# Antibody recognition of a DUF433 protein

The target is a DUF433 domain-containing protein from Clostridia. Its binding site combines a loop rich in glycine and lysine, nearby strands, and a largely hydrophobic helical surface.

Target sequence: MQEISPGIVVDPEIKGGKPVIKGTRVPVDLLLGKLAGGATYEEVMEEYELTRDQIYAALRFAATVSTPITCNTTGRDLE

Starting antibody Fv: VH: QVQLQESGPGLVKPSETLSLTCTVSGGSINNPLDLWTWIRQSPGKGLEWIGHIFYDGSAYYNPSLKSRLTISIDTSKTQFSLKLSSVTAADTAIYYCVRVHRFLNTTIWGQGTMVTVSS VL: DIQMTQSPSSLSASVGDRVTITCQASQDDDGDLNWYQQKPGKAPKLLIYDASNLQTGVPSRFSGSGSGTDFTFTISSLQPEDIATYFCQHYYDPYVAFGGGTKVEIK

In silico complex, binder last:
Amino acid sequence: MQEISPGIVVDPEIKGGKPVIKGTRVPVDLLLGKLAGGATYEEVMEEYELTRDQIYAALRFAATVSTPITCNTTGRDLE
Amino acid sequence: QVQLQESGPGLVKPSETLSLTCTVSGGSINNPLDLWTWIRQSPGKGLEWIGHIFYDGSAYYNPSLKSRLTISIDTSKTQFSLKLSSVTAADTAIYYCVRVHRFLNTTIWGQGTMVTVSS
Amino acid sequence: DIQMTQSPSSLSASVGDRVTITCQASQDDDGDLNWYQQKPGKAPKLLIYDASNLQTGVPSRFSGSGSGTDFTFTISSLQPEDIATYFCQHYYDPYVAFGGGTKVEIK
């Protein structure tokens, strides 16, 4: 298991090495697909038993992988 | 641009060991999101997953091949390899090495190498 | 060890026909199911991931459905360029299994 971004891990034993939310088996790509399809944060939190901070961790990771530009050093969320 | 190329002998005698190397060029082999995969394809069995390996050496094998199979990775040479012992005619196939990106779901395939097991 | 049973092994259909291919997993696990298209002499191409999600750039006539052990792949209106062999692929964490394939031809 390797934490590749805060709160996001890769473990060969979990979902074939897909990035998942730490402490869960929820893949980041699944979560983003639900949100992009119109699910609310509250619906996702209830269905997958996630905190809002866990959702933010997945969003920060996805932004980093998709955008090589370094995030603002002040730590602002990308939303 | 990342490219994968299989290399090794195209003819192997029964009971011997099949050995293939995949050379990765145009990129690195040490990204945790990349899965370095061997897949073969034969007229009788279609596509068959052989196994895969992560950059840290964690390897996973098809249970049907596991007793004869070793996959290894050399990050300094940007290569990963396959050894399959005690081969038979059933191991005759086109062998592909594949990079799978575990977040973006993209794949990069080598061109494939035909391996024939025959006396 | 998960086994994938794909049906049929081959089919012939006319242009415009609806084509349905099935895969059945030997056990219900937390695995993902993908569908690939392979044309002669080419590497396989991912069409559907996680049972029902269309990969970027794949035409909307392709679809997938199912859960648990029973999965279905559909071409709503077969086109000449869809002549290929189609495979299901199942990830049973951490293992991967392919179905036997379905060769699709135009009659």
């Amino acid at each position: 298991m390797q934490e590749i971004s805060p709160g996001i891990v890769v473990d060969p034993e979990i979902k074939g090495g897909k990035p998942v939310i730490k402490g869960t088996r929820v893949p980041v790509d699944l979560l983003l697909g639900k949100l992009a399809g119109g699910a609310t944060y509250e619906e996702v939190m209830e269905e997958y038993e996630l905190t809002r901070d866990q959702i933010y961790a997945a969003l920060r990771f996805a932004a980093t992988v998709s955008t090589p530009i370094t995030c603002n050093t002040t730590g602002r969320d990308l939303e | 641009q990342v490219q994968l190329q299989e290399s090794g002998p195209g003819l192997v005698k029964p009971s011997e060991t099949l050995s293939l190397t995949c050379t990765v060029s145009g990129g690195s082999i040490n990204n945790p999101l990349d899965l370095w995969t061997w897949i073969r394809q034969s007229p009788g069995k279609g596509l068959e997953w052989i196994g895969h390996i992560f950059y840290d050496g964690s390897a996973y094998y098809n249970p049907s091949l596991k007793s004869r199979l070793t996959i290894s990775i050399d990050t300094s040479k940007t290569q990963f390899s396959l050894k399959l012992s005690s081969v038979t005619a059933a191991d005759t196939a086109i062998y592909y090495c594949v990079r799978v990106h575990r977040f973006l779901n993209t794949t990069i395939w080598g061109q494939g190498t035909m391996v024939t097991v025959s006396s | 060890d998960i086994q994938m049973t794909q049906s049929p092994s081959s089919l012939s259909a006319s242009v415009g026909d609806r084509v349905t291919i099935t895969c059945q997993a030997s056990q219900d696990d937390d695995g993902d199911l993908n569908w690939y298209q392979q044309k002669p002499g080419k590497a396989p191409k991912l069409l559907i991931y996680d049972a029902s999600n269309l990969q970027t750039g794949v035409p909307s006539r392709f679809s997938g459905s199912g859960s648990g052990t029973d999965f279905t792949f559909t071409i709503s209106s077969l086109q000449p360029e869809d002549i290929a062999t189609y495979f299901c692929q199942h990830y049973y964490d951490p293992y991967v299994a392919f179905g036997g394939g379905t060769k699709v031809e135009i009659k």

Numbering is sequential along each chain. Binder residues are labelled heavy or light, and all others belong to the target. Every structure and binding effect described here is computed, with no measurement behind it. Each trial makes one mutation in the working design, the best so far, and only improvements are carried forward.

## Heavy CDR3 and CDR1

Trial 1, heavy H101D, leaves the prediction about level and is not kept. Neither histidine nor aspartate makes a lasting target contact here, which may explain the tolerance, although some contacts rearrange elsewhere.

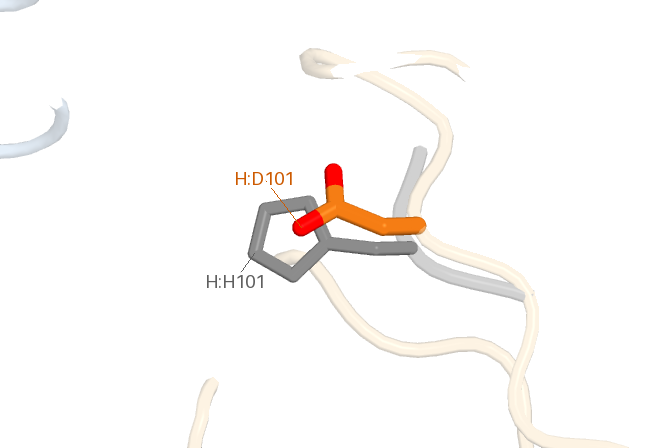
Heavy H101D is shown with the old side chain gray and the new one orange, while target residues, blue in close-ups, are too distant to appear. These views use one predicted model apiece and draw its polar contacts as dashes; a bond that most other predictions lack is treated as absent in the text.

In trial 2, heavy P32Y scores far below the working design. Heavy Pro32 rests against target Gln2 and Ile4, whereas the tyrosine variant cannot be placed reliably. Proline is compact and restricts the backbone, so tyrosine may crowd the target strand or change the shape of the binder loop.

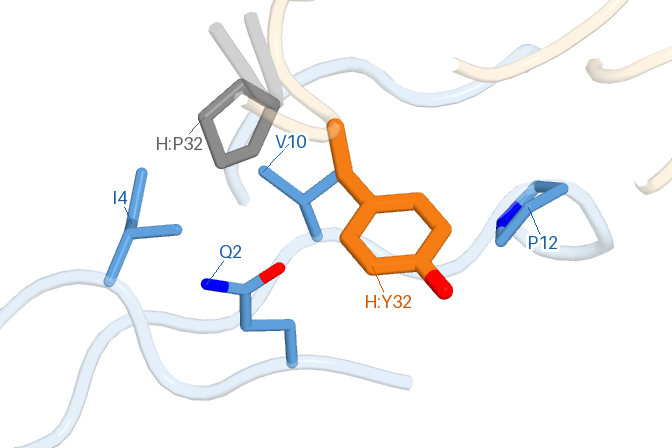
Heavy P32Y is laid onto the earlier pose beside target Gln2, Ile4, Val10 and Pro12.

## The light chain and the lysine-bearing loop

Light D32W, in trial 3, is predicted to impair binding severely. Light Asp32 forms a salt bridge with target Lys18; with tryptophan, no dependable binding arrangement emerges. Lost charge pairing and added bulk could both contribute.

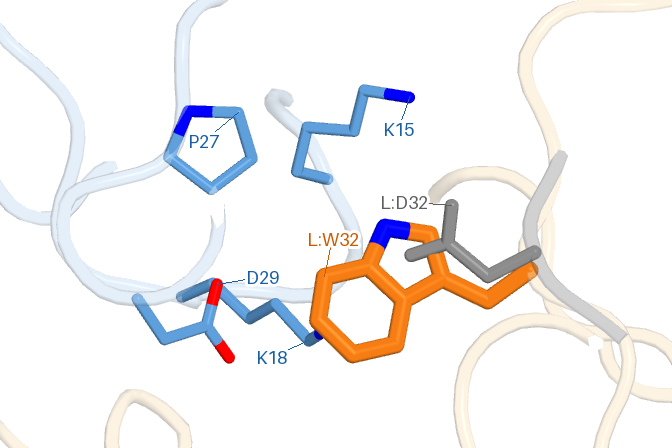
Light D32W is laid onto the earlier pose near target Lys15, Lys18, Pro27 and Asp29.

With light P94S in trial 4, the modelled interface improves, and the mutation is kept. The proline has no persistent contact, but light Ser94 hydrogen-bonds to the backbone of target Pro12. Neighbouring light Asp93 also gains packing against Glu13 and a backbone-to-backbone hydrogen bond with Gly16, while heavy Ser58 loses touch with Pro12. The more flexible serine may let light CDR3 settle against the target loop.

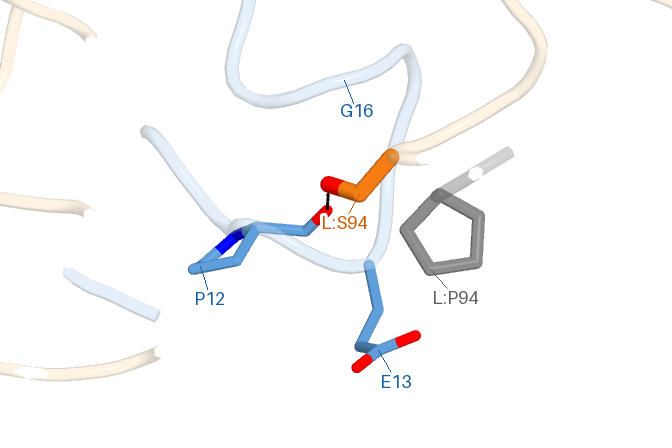
Light P94S appears with target Pro12, Glu13 and Gly16.

Trial 5, light D93N, underperforms in silico. Light Asp93 forms a salt bridge with target Arg25, contacts Glu13 and hydrogen-bonds to the backbone of Lys15 and Gly16. Asparagine only grazes these residues, and elsewhere light Asp32 loses a salt bridge to Lys15. Since aspartate and asparagine are similar in size, the negative charge is probably what matters.

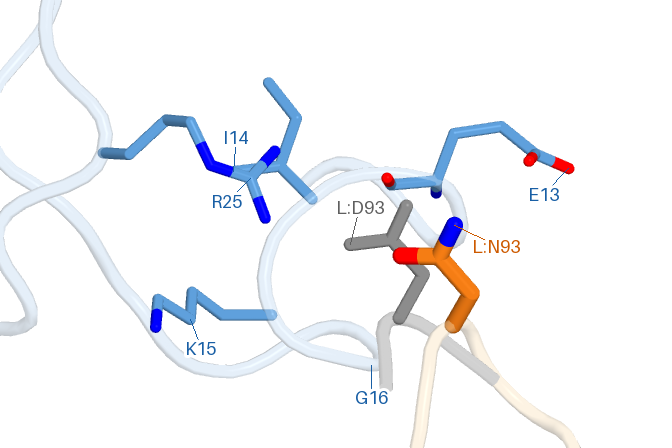
Light D93N is shown among target Glu13, Ile14, Lys15, Gly16 and Arg25.

## Heavy CDR1 and the hydrophobic surface

Heavy L33V comes out behind in the prediction for trial 6. Heavy Leu33 lies against target Ile4, Pro19 and Phe61, whereas valine merely brushes Ile4, Val10 and Pro19. Valine is also hydrophobic, but it branches closer to the backbone and seems too short to span this patch.

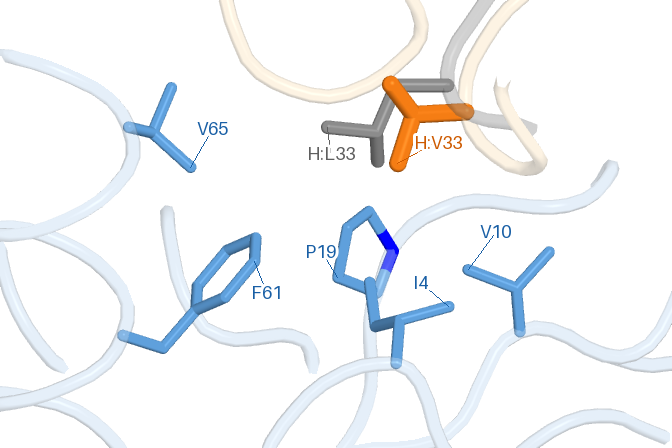
Heavy L33V appears with target Ile4, Val10, Pro19, Phe61 and Val65.

## The CDR3 loops

In trial 7, heavy N105D makes the modelled interface deteriorate. Heavy Asn105 hydrogen-bonds to target Asp29, and the mutation replaces that bond with two neighbouring negative charges. The binder shifts, and light Asp50 loses its salt bridge to Lys18. Repulsion is the likely cause.

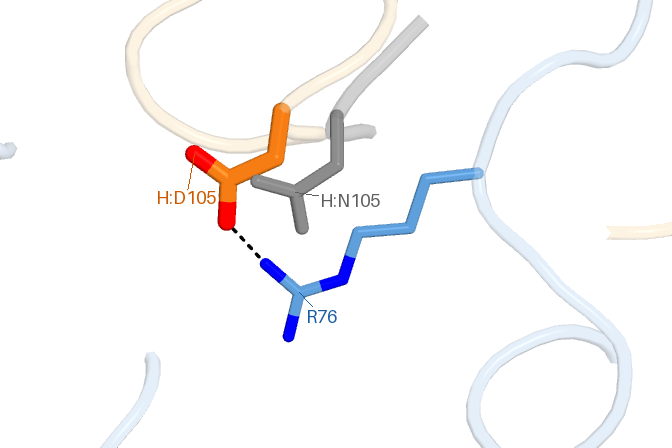
Heavy N105D is shown near target Arg76, with the old binder laid onto the new pose.

Trial 8, heavy T107E, scores above the working design and becomes part of it. Neither residue touches the target consistently. Elsewhere, heavy Pro32 loses its contact with Gln2, and light Ser94 loses its hydrogen bond to Pro12. The contacts do not explain this gain.

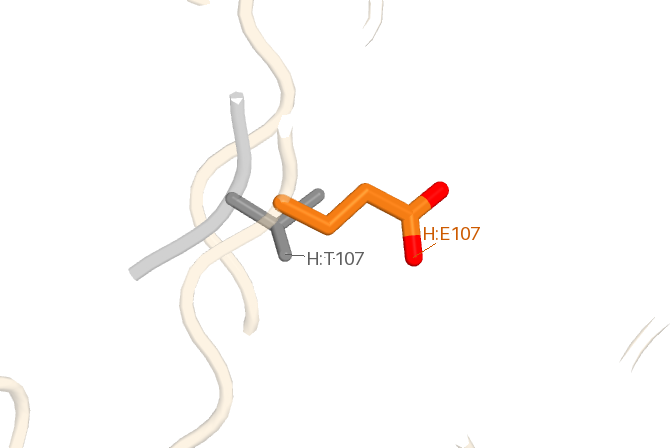
Heavy T107E is shown with no target residue near enough to draw.

Heavy R102D, in trial 9, falls far behind in the prediction. Heavy Arg102 hydrogen-bonds to the backbone of target Lys15 and Gly16 while lying against Gly17 and Lys18. The aspartate variant has no convincing placement. A short, acidic side chain cannot donate hydrogen bonds to backbone carbonyls, which plausibly undoes the hold on this loop.

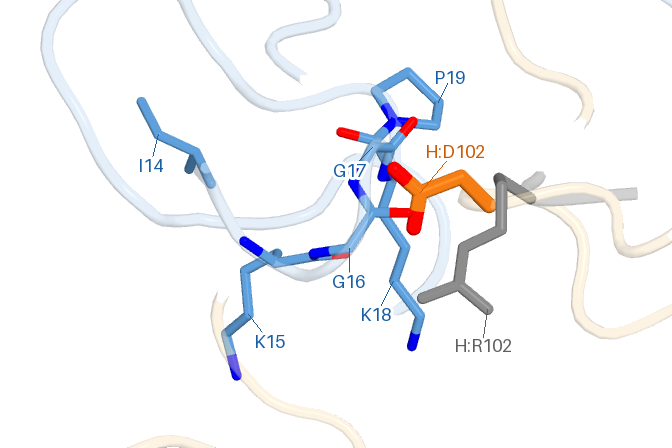
Heavy R102D is laid onto the earlier pose beside target Ile14 through Pro19.

In trial 10, light Y91S scores about the same as the working design, so tyrosine stays. Light Tyr91 leans against target Gly16, while serine makes no regular contact. That packing appears dispensable.

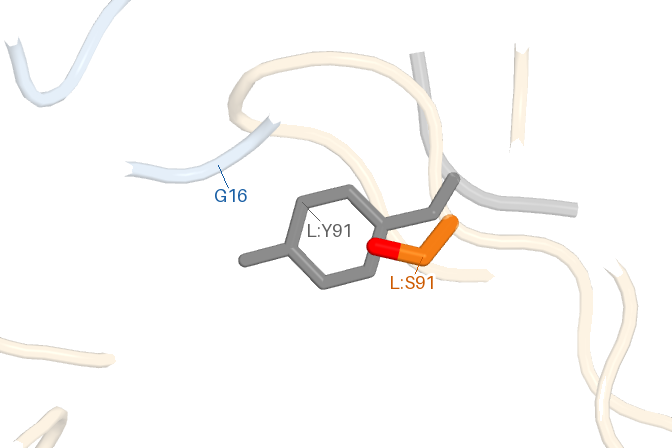
Light Y91S appears beside target Gly16.

## Around the target's glycines and prolines

Trial 11, heavy F54Q, is predicted to impair binding. Heavy Phe54 covers target Pro12 and Gly17, but glutamine retains only Pro12. Despite some new packing elsewhere, the hydrogen bonds from heavy Tyr60 to Glu13 and from heavy Asn105 to Asp29 disappear. Glycine leaves its backbone exposed, and a flat ring probably covers it better than a flexible amide does.

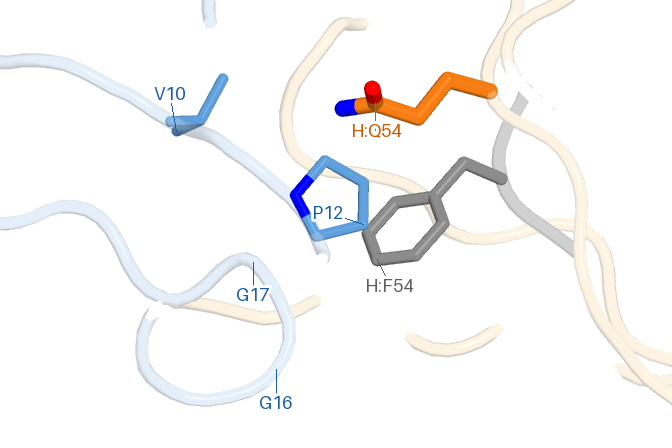
Heavy F54Q is shown with target Val10, Pro12, Gly16 and Gly17.

Heavy L33Y scores below the working design in trial 12. Tyrosine keeps leucine's contacts with target Ile4 and Phe61 but exchanges Pro19 for Val65. Both the smaller valine and the larger tyrosine give up close packing against Pro19, suggesting that leucine's particular shape suits this patch.

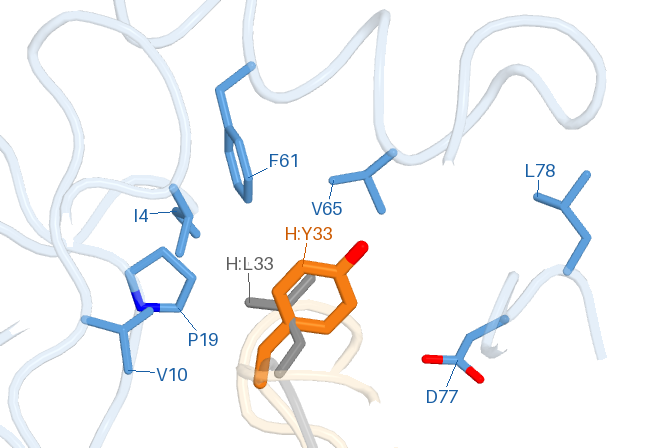
Heavy L33Y appears among target residues including Ile4, Pro19, Phe61 and Val65.

With heavy R102K in trial 13, the modelled interface deteriorates sharply. Lysine still lies against target Gly17 and Lys18 but lacks the hydrogen bonds to the backbone of Lys15 and Gly16. Keeping the charge and reversing it both carry a large penalty, so the key feature is probably arginine's planar guanidinium group, which can donate several hydrogen bonds at once.

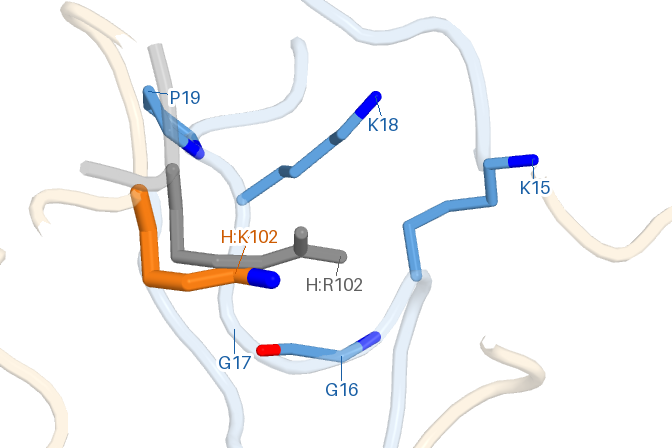
Heavy R102K is shown beside target Lys15 through Pro19.

Trial 14, heavy F54L, underperforms in silico. Like glutamine, leucine holds target Pro12 and loses Gly17. The same heavy Tyr60 and heavy Asn105 hydrogen bonds vanish, although light Ser94 and heavy Tyr55 gain contacts. Hydrophobicity alone seems insufficient, which strengthens the case for a ring.

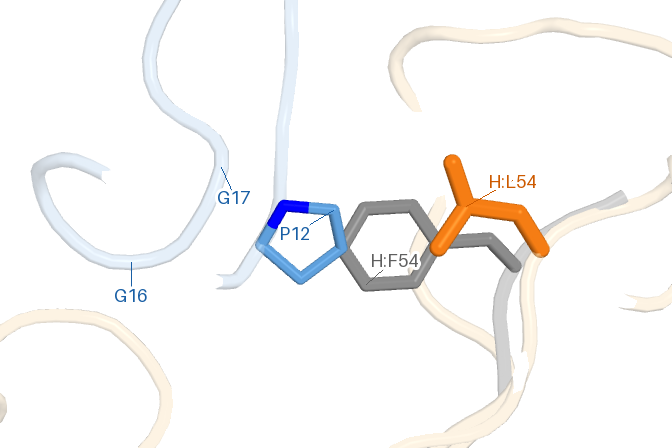
Heavy F54L appears with target Pro12, Gly16 and Gly17.

In trial 15, light Y91F is predicted to improve binding and is kept. Phenylalanine preserves the contact with target Gly16, and light Ser94 regains its hydrogen bond to the Pro12 backbone. Removing the phenolic hydroxyl may help the loop seat itself. With serine, losing the ring might cancel that benefit, though the contacts do not establish this.

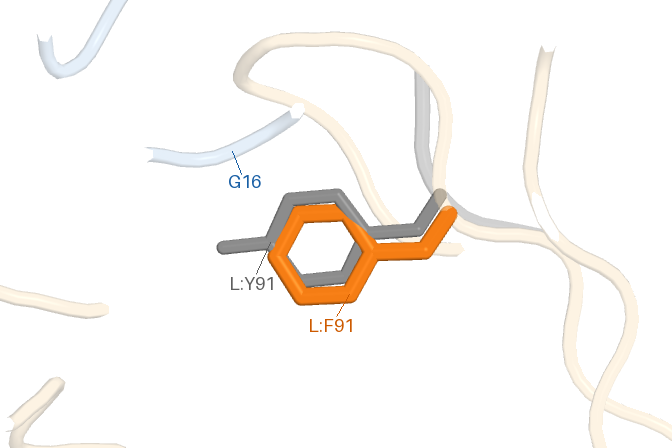
Light Y91F is shown beside target Gly16.

## The whole interface

The best design overall combines light P94S, heavy T107E and light Y91F. It scores far above the starting antibody, and its interface is predicted with confidence.

Final design: VH: QVQLQESGPGLVKPSETLSLTCTVSGGSINNPLDLWTWIRQSPGKGLEWIGHIFYDGSAYYNPSLKSRLTISIDTSKTQFSLKLSSVTAADTAIYYCVRVHRFLNTEIWGQGTMVTVSS VL: DIQMTQSPSSLSASVGDRVTITCQASQDDDGDLNWYQQKPGKAPKLLIYDASNLQTGVPSRFSGSGSGTDFTFTISSLQPEDIATYFCQHFYDSYVAFGGGTKVEIK

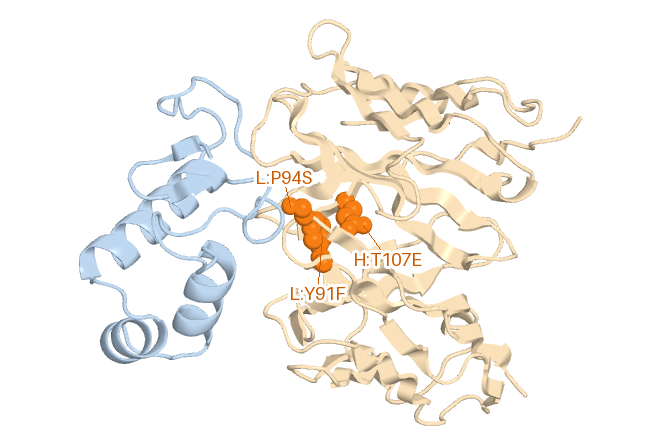
The final complex shows the target in pale blue and the binder in pale orange, with mutated side chains as orange spheres.

At the target's glycine- and lysine-rich loop, the predictions favor arginine at heavy 102 for backbone hydrogen bonds, phenylalanine at heavy 54 over Pro12 and Gly17, and aspartates at light 32 and light 93 to pair with Lys15, Lys18 and nearby Arg25. Serine at light 94 and phenylalanine at light 91 refine the modelled fit, while glutamate at heavy 107 is favored without a steady contact.

Across the strands and helices, they favor proline at heavy 32, leucine at heavy 33 and neutral asparagine at heavy 105 beside target Asp29. Heavy Phe103 packs broadly against the helical surface, though no trial tests it.

The predictions argue against bulky rings at heavy 32 or light 32, resizing heavy Leu33, removing the ring of heavy Phe54, neutralizing light Asp93, placing an acid at heavy 105, and replacing heavy Arg102, even with lysine.